Designing a nanobody against YlbF

The site on this target mixes greasy side chains with many glutamines and a scattering of charges, mostly on helices. Covering nonpolar surface releases water favorably, but covering a polar group costs energy unless it finds a new partner. A binder has to balance these demands while fitting the shape of the surface.

The target is the cell fate regulator YlbF (YheA/YmcA/DUF963 family) from Halanaerobacter jeridensis, possibly a single domain of it: MSLEAKAENLADAIANSSEFEELKDAEAKLEENEEAQSIMQKFQSKQQQVQMMQQTGQEIDEDVKEELQSLRSEMQDNDVISELMSKQQEFNKIMEEVNNVLSTAIQGEEEDCGHDHGGCAGGCC

The starting binder is a 113-residue nanobody with three binding loops, CDR1 to CDR3: EVQLVESGGGVVQPGGSLRLSCVASRIEFPPLTMAWYRQTPGNQRDWLATISLFGLTSYADSVKGRFTVSRDNAKNTVYLQMNSLRPEDTALYYCRDEILDYWGQGTLVTVSS

Backbone model:
């Protein structure tokens, strides 16, 4: 079996996992829920303000911090968003396991890519 | 209260790479907005990169293209991948929860030539 065929088998296993299916279901529920979409859009907009403040060297305003804390509470109280976050975390756990297997097989945790451990341990360039 | 611990610092040659980690503990909800800063003696901490809860990233011009921030919410960990390191990147590196205003203790990066 070719390397490409084995990679397709891995992709199929990921795509057929319950964790991926549940994540996709949670995303679909978000797309159908106007309240959840509104909360997510406000959070995204406020995060973009943080980005602008930091890139211009500004400190983040206390009002912006308070709004983000309020949005955090709204996200925690919204069942659709809370479910999405939970399913995302479970899927990320599966993907981290896959990445660890690949990284260990290719790079080894004790071995440098010609440097003193810095650039090649897990997540290597 | 949130507790942040950085790790992964060390000594590296110019052109080298390092990956820093920041583990958040004593939390009930993943941090909303996490950032990396660095500080040289006698100076203020300089902002480097920010990552939001859902992965929106931003970078200071000085590190754009060389540094990449990422996060693993299952481990409550934020990473900073630093590539093409230069002597001027030598600093104490901190992670920060931008919303709750908590800082880690820092991890030292030395780029020696």
């Amino acid at each position: 079996m070719s390397l490409e065929a084995k990679a397709e088998n891995l992709a199929d296993a990921i795509a057929n996992s319950s964790e991926f299916e549940e994540l996709k279901d949670a995303e679909a529920k978000l797309e159908e829920n106007e309240e959840a979409q509104s909360i997510m859009q406000k959070f995204q907009s406020k995060q973009q303000q943080v980005q602008m403040m930091q890139q211009t060297g500004q400190e983040i305003d206390e009002d912006v911090k308070e709004e983000l804390q309020s949005l955090r509470s709204e996200m925690q109280d919204n069942d659709v968003i809370s479910e999405l976050m939970s399913k995302q975390q479970e899927f990320n756990k599966i993907m981290e396991e896959v990445n660890n297997v690949l990284s260990t097989a290719i790079q080894g945790e004790e071995e440098d890519c010609g440097h003193d451990h810095g650039g090649c341990a897990g997540g290597c360039c | 209260e949130v507790q942040l611990v950085e790790s992964g610092g060390g000594v590296v040659q110019p052109g080298g790479s390092l990956r820093l980690s920041c583990v958040a503990s004593r939390i009930e909800f993943p941090p909303l907005t996490m950032a990396w800063y660095r500080q040289t003696p006698g100076n203020q901490r300089d902002w480097l990169a920010t990552i939001s809860l859902f992965g929106l990233t931003s970078y200071a011009d000085s590190v754009k293209g060389r540094f990449t921030v990422s996060r693993d919410n299952a481990k409550n960990t934020v990473y900073l991948q630093m590539n093409s390191l230069r002597p001027e990147d030598t600093a104490l590196y901190y992670c920060r929860d931008e919303i709750l205003d908590y800082w880690g203790q820092g991890t030292l990066v030395t780029v020696s030539s």

Residues are numbered sequentially along each chain, not by an antibody scheme. Every structure and change in binding here is a computed prediction, and none is a measurement. Each design makes substitutions in the current lead, initially the starting binder, and is compared with it.

Design 1. Q: What comes of changing S to N at position 58, in CDR2? A: The design ranks about the same, and the substitution is not kept. Binder S58 rests against target Q51. N58 adds hydrogen bonds to the Q51 backbone and to target Q55. These bring no clear gain, perhaps because they only replace bonds to water.

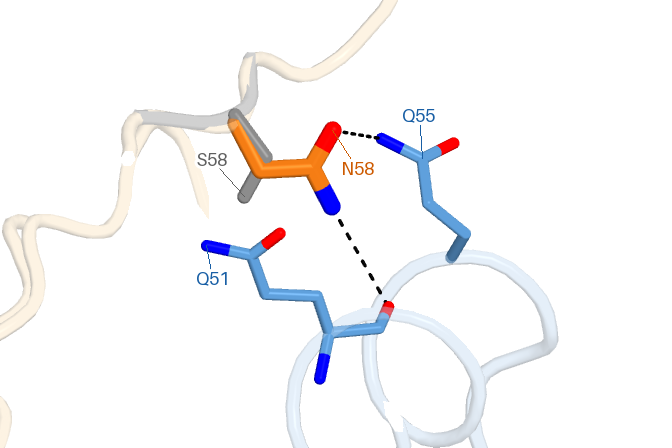
S to N at position 58 beside target Q51 and Q55, with the old binder laid onto the new pose; in close-ups, old side chains are gray, new ones orange and target residues blue. Throughout, dashed lines are the polar contacts of just the one model drawn; the text counts only contacts that most of the models share.

Design 2. Q: How does the binder fare with F to M at position 54, in CDR2, and I to K at position 99, in CDR3? A: It underperforms in silico. In the current lead, F54 touches target M40, F43 and M85, while I99 lies against target L68 and Q69. Losing a ring and putting a charge beside leucine could each hurt, but the variant cannot be placed reliably and the effects cannot be separated.

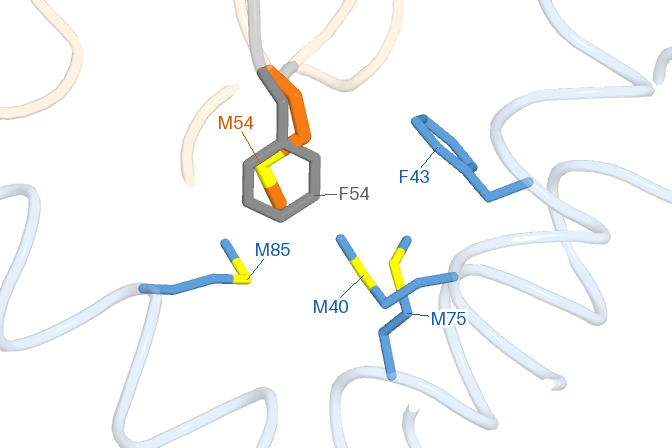
F to M at position 54, laid onto the earlier pose, with target M40, F43, M75 and M85.

Design 3. Q: What about L to F at position 53, in CDR2? A: This substitution is predicted to be harmful. Binder L53 nestles against target F43, M75 and M85, and with F53 the binding arrangement becomes uncertain. Both side chains are hydrophobic, so the likely problem is the size or shape of the ring.

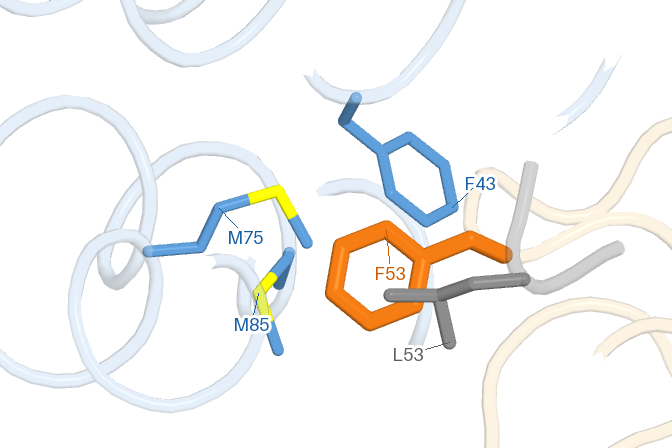
L to F at position 53, with target F43, M75 and M85.

Design 4. Q: What follows from F to K at position 29 and P to Y at position 30, in CDR1, with S to R at position 52, in CDR2? A: The design ranks lower. Binder F29 lies across target R72, Q76 and M85, P30 also touches M85, and S52 meets target Q47. No dependable model of the new complex emerges. Lysine near R72, a loop without its proline and a bulky arginine are all possible causes.

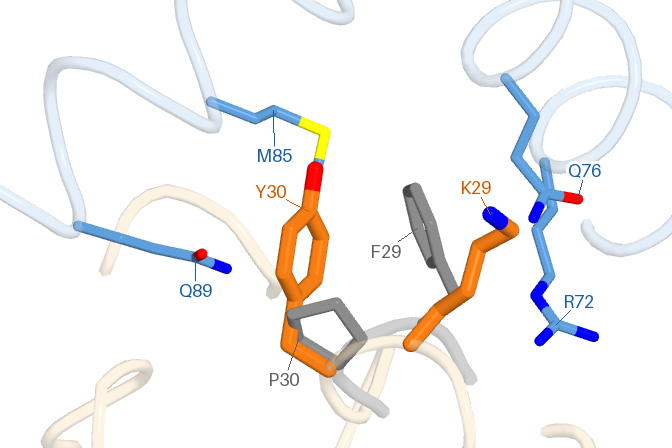
F to K at position 29 and P to Y at position 30, laid onto the earlier pose, with target R72, Q76, M85 and Q89.

Design 5. Q: Does D to T at position 101, in CDR3, matter? A: It is predicted to be deleterious. Binder D101 only grazes target K65, yet the T101 variant has no convincing placement. So faint a contact explains little, though attraction between opposite charges can act across a gap, and threonine gives that up.

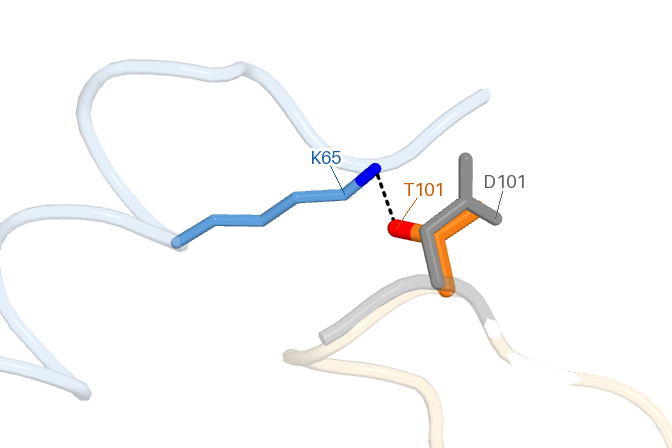
D to T at position 101, with target K65.

Design 6. Q: What is the effect of L to Y at position 32, in CDR1? A: The variant underperforms in silico. Binder L32 sits among target F43, L68 and R72, whereas the position of Y32 cannot be modelled with confidence. A larger, rigid ring with a polar tip may fit poorly where leucine fits well.

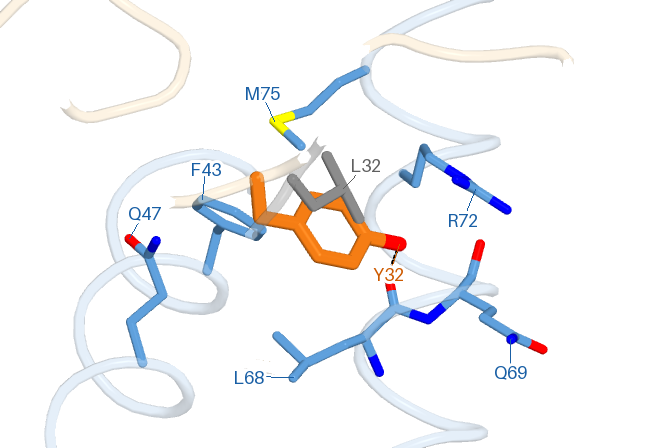
L to Y at position 32, with target F43, Q47, L68, Q69, R72 and M75.

Design 7. Q: How does E to L at position 98, in CDR3, compare? A: It ranks higher and becomes the current lead. Binder E98 hydrogen bonds to target Q54 and touches target I60. L98 gives up the bond but lies against both residues. Leucine is probably the better neighbor for I60, and it avoids the cost of partly burying a charge.

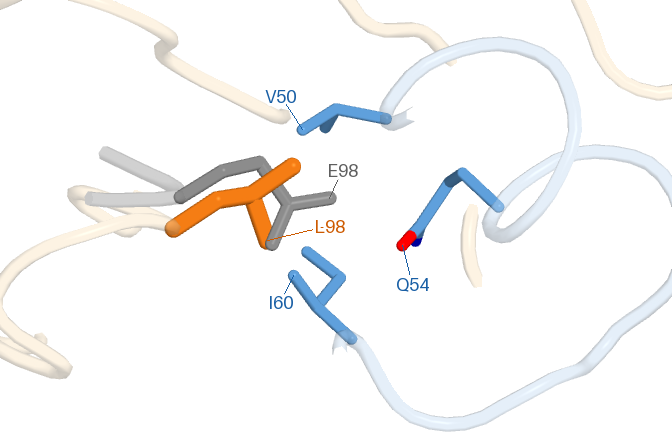
E to L at position 98, with target V50, Q54 and I60.

Design 8. Q: What happens with I to Y at position 27, in CDR1, plus T to N at position 50 and F to M at position 54, in CDR2? A: The design ranks far lower. In the current lead, I27 brushes target R72, T50 touches target Q51, and F54 covers target M40, F43, M75 and M85. The variant's binding mode is unresolved. Both designs carrying M54 lose ground, which casts suspicion on it, but neither tests it alone.

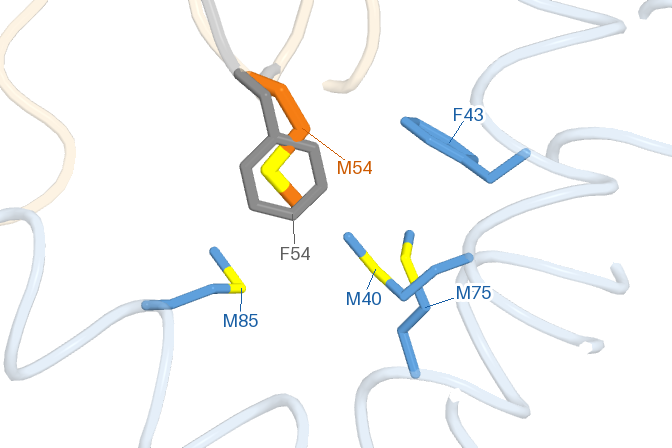
F to M at position 54, laid onto the earlier pose, with target M40, F43, M75 and M85.

Design 9. Q: And F to V at position 29 together with I to S at position 99? A: The pair is predicted to be strongly harmful. Binder F29 spans target R72, M75, Q76 and M85, with a backbone hydrogen bond to R72, and I99 meets target K65, L68 and Q69. The variant yields no trustworthy complex. Both substitutions remove nonpolar surface, plausibly weakening two parts of the interface at once.

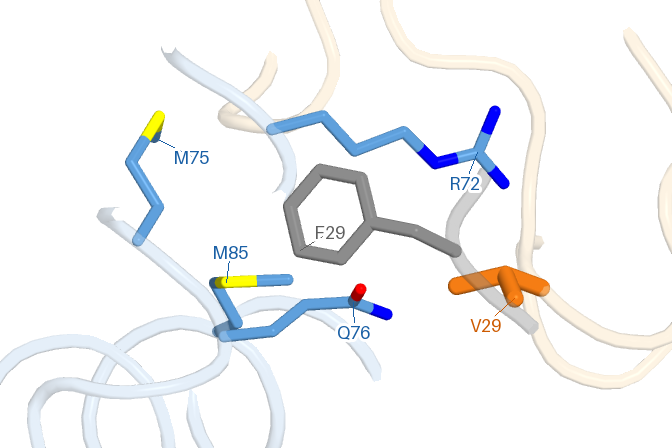
F to V at position 29, with target R72, M75, Q76 and M85.

Design 10. Q: What results from T to F at position 33, in CDR1, L to G at position 56, in CDR2, and I to V at position 99? A: This design outperforms the current lead by a wide margin in silico and replaces it. Binder T33 hydrogen bonds to target Q47, whereas F33 spreads over target F43, Q47, V50 and L68. G56 loses the leucine's contact and backbone bond with target Q51 and only skims Q47. V99 lets go of target K65, keeps L68 and Q69, and adds a backbone bond to Q69. Elsewhere, binder E28, W47 and Y59 gain hydrogen bonds to target Q76, Q54 and Q55, respectively. The ring's new hydrophobic coverage is an attractive explanation, but the credit belongs to the set.

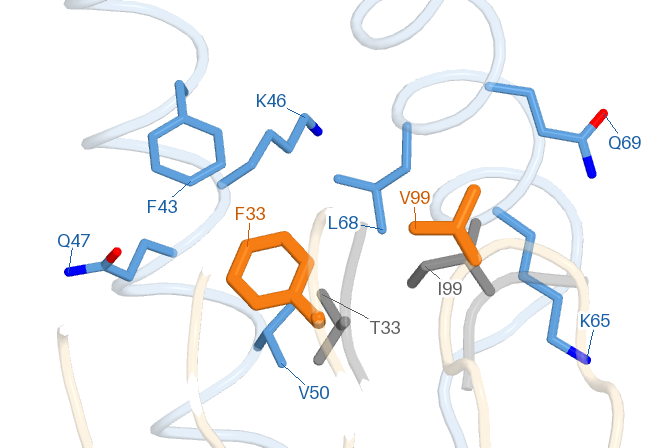
I to V at position 99 and T to F at position 33, with target F43, K46, Q47, V50, K65, L68 and Q69.

Design 11. Q: What does L to I at position 53 do? A: It is predicted to be beneficial and is carried forward. Binder I53 keeps the leucine's contacts with target F43 and M85 but leaves M75. Backbone hydrogen bonds appear between binder F54 and target N92, and between binder R71 and target Q89. Meanwhile, binder E28 loses its bond to Q76, L32 leaves F43, and S52 no longer presses against Q47. Branching nearer the backbone may seat the loop better, which the phenylalanine tried here evidently does not.

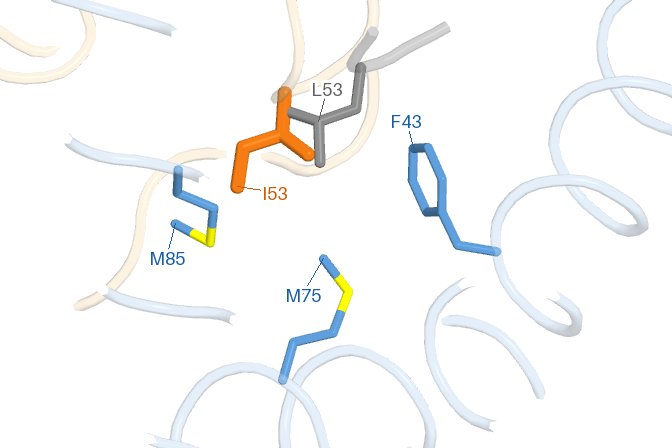
L to I at position 53, with target F43, M75 and M85.

Design 12. Q: How do F to N at position 33, S to N at position 58 and D to S at position 101 perform together? A: The combination ranks lower. Binder N33 hydrogen bonds to target Q47 but abandons the ring's contacts with target F43 and L68. S101 trades the aspartate's salt bridge with target K65 for a hydrogen bond. N58 touches target Q51 as serine does, and binder S52 loses a bond to Q47. Since N58 makes little difference in design 1, the lost ring and charge are the likelier causes.

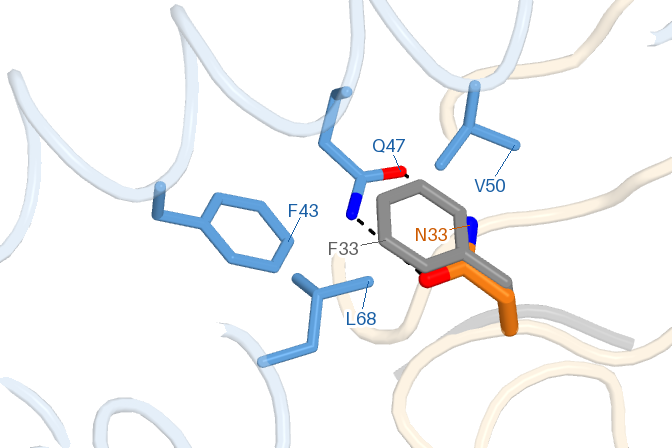
F to N at position 33, with target F43, Q47, V50 and L68.

Design 13. Q: What of I to K at position 53 and G to N at position 55, in CDR2, with L to R at position 100, in CDR3? A: The design underperforms severely in silico. The binder adopts a different pose, in which K53 leaves target F43 and M85 to touch L84 and hydrogen bond to Q88. N55 loses the glycine's faint contact with target N92. R100 gives up the leucine's contact with target Q69 and just reaches Q76. A charge aimed at the hydrophobic patch could drive the move, though the other substitutions may contribute.

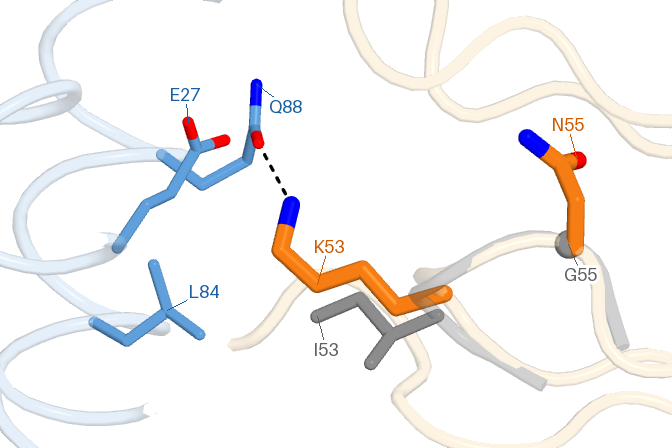
I to K at position 53 and G to N at position 55, with the old binder laid onto the new pose, near target E27, L84 and Q88.

Design 14. Q: Where do F to Y at position 33, F to I at position 54 and L to S at position 100 leave the binder? A: It ranks far lower. Binder Y33 preserves the ring's contacts, reaches target V50 and bonds to the backbone of target Q47. In contrast, F54 covers target M40, F43, M75, L84, M85 and Q88 and bonds through its backbone to N92, while I54 retains only F43. S100 loses target Q69, and binder W47 and S52 lose hydrogen bonds. The shrunken footprint at position 54 is the most visible loss, though it is not isolated.

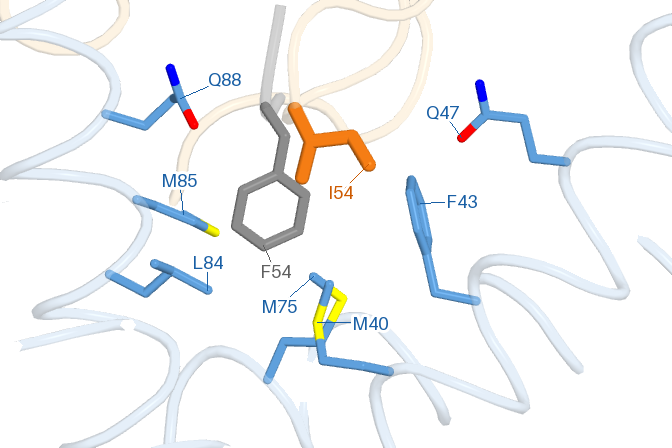
F to I at position 54, with target M40, F43, Q47, M75, L84, M85 and Q88.

Design 15. Q: What does F to N at position 54 do alone? A: It is predicted to be deleterious. Binder N54 keeps target F43, M85 and the backbone bond to N92, and adds a hydrogen bond to Q47. It no longer reaches target M40, M75, L84 or Q88, and binder F29 and P30 slip off M85. A small amide apparently cannot replace the ring's broad coverage, in keeping with the designs carrying M54 or I54.

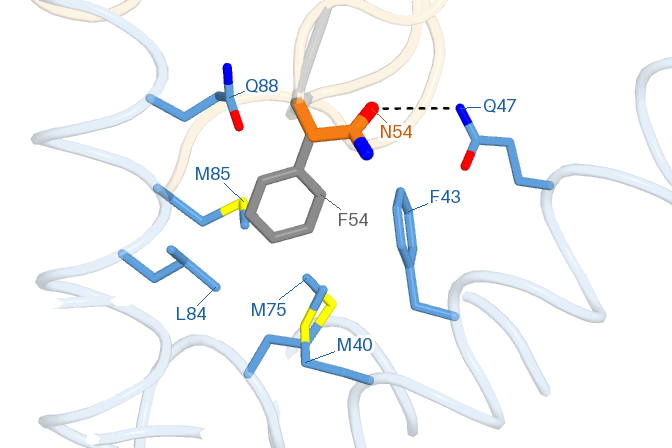
F to N at position 54, with target M40, F43, Q47, M75, L84, M85 and Q88.

Design 16. Q: What is the outcome of S to N at position 52, G to Y at position 55 and, in CDR3, R to V at position 96? A: The set is predicted to be neutral and is not kept. Binder N52, like serine, touches target F43 and hydrogen bonds to Q47. Y55 settles against target Q88 and N92. V96 removes both the arginine's salt bridge with target E59 and its unfavorable closeness to target K65. The pose shifts, costing the backbone bonds to target N92 and Q89 and binder L100's contact with Q69. Gains and losses may cancel.

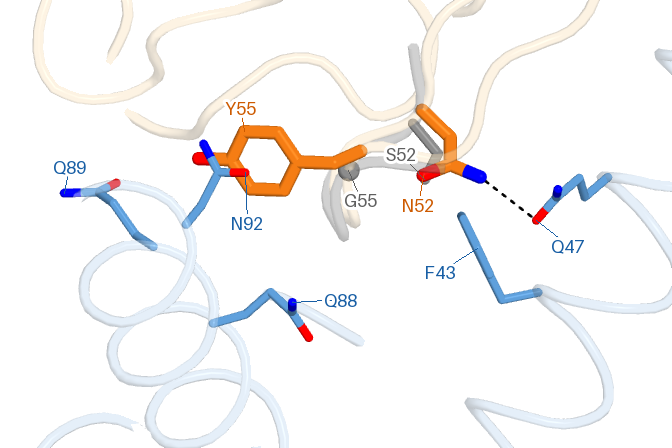
S to N at position 52 and G to Y at position 55, with target F43, Q47, Q88, Q89 and N92.

Design 17. Q: How does S to N at position 52 fare alongside L to D at position 100? A: The pair is predicted to be helpful, and both substitutions are kept. Binder N52 again preserves the serine's contacts with target F43 and Q47. Where L100 simply leans on target Q69, D100 hydrogen bonds to it and forms a salt bridge with target R72. Binder P30 loses touch with M85. The new charge pair is the likelier source of the gain, although D100 is never tested alone.

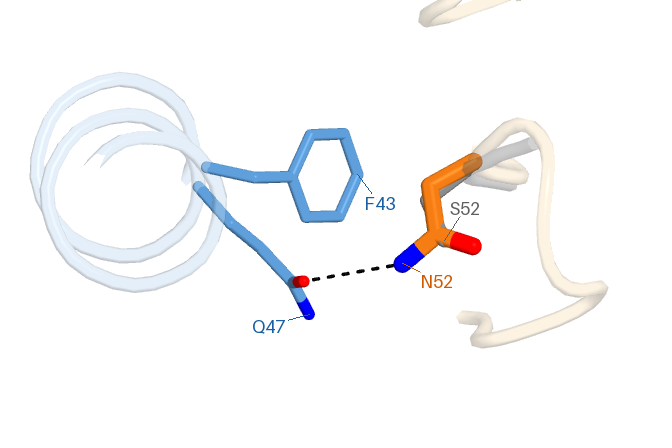
S to N at position 52, with target F43 and Q47.

Design 17 is the best overall, ranking far higher than the start, with a confidently predicted interface. It carries T to F at position 33, S to N at 52, L to I at 53, L to G at 56, E to L at 98, I to V at 99 and L to D at 100.

Its sequence is: EVQLVESGGGVVQPGGSLRLSCVASRIEFPPLFMAWYRQTPGNQRDWLATINIFGGTSYADSVKGRFTVSRDNAKNTVYLQMNSLRPEDTALYYCRDLVDDYWGQGTLVTVSS

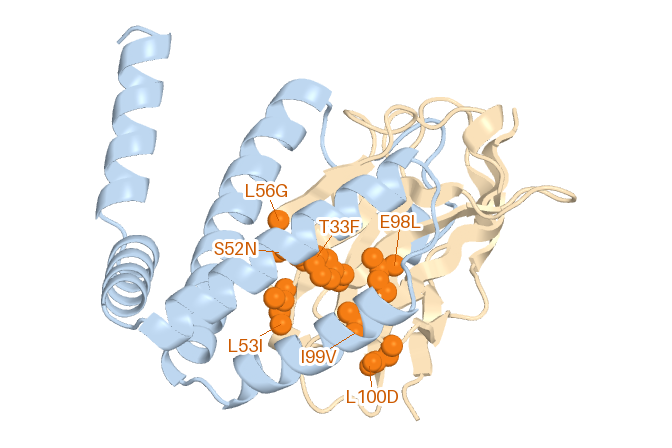
The whole final complex, with the target pale blue, the binder pale orange and side chains that differ from the start shown as orange spheres.

What does this target want from a binder? The predictions favor well-fitted hydrophobic side chains at the center. Binder F54 covers the patch around target M40, F43, M75, L84 and M85, with I53 beside it and F29 reaching from M85 to R72. Binder F33 spans target F43, V50 and L68, while aliphatic L32 and V99 also meet L68, and L98 meets target I60. The evidence is most direct at binder positions 32, 53, 54 and 98, each changed alone.

Around that center, the predictions favor acidic residues facing the target's basic ones, with binder D100 at R72 and D101 at K65. Hydrogen bonds from binder W47 and T50 to target Q54, N52 to target Q47, and the Y59 backbone to target Q55 help complete the modelled interface, though extra bonds at position 58 bring no clear benefit.

The predictions argue against the larger rings tried at binder positions 32 and 53, replacing the ring at 54, and removing the charge at 101. More tentatively, since these changes come only in combinations, they disfavor losing the rings at 29 and 33 or placing positive charge at 29, 53, 99 or 100.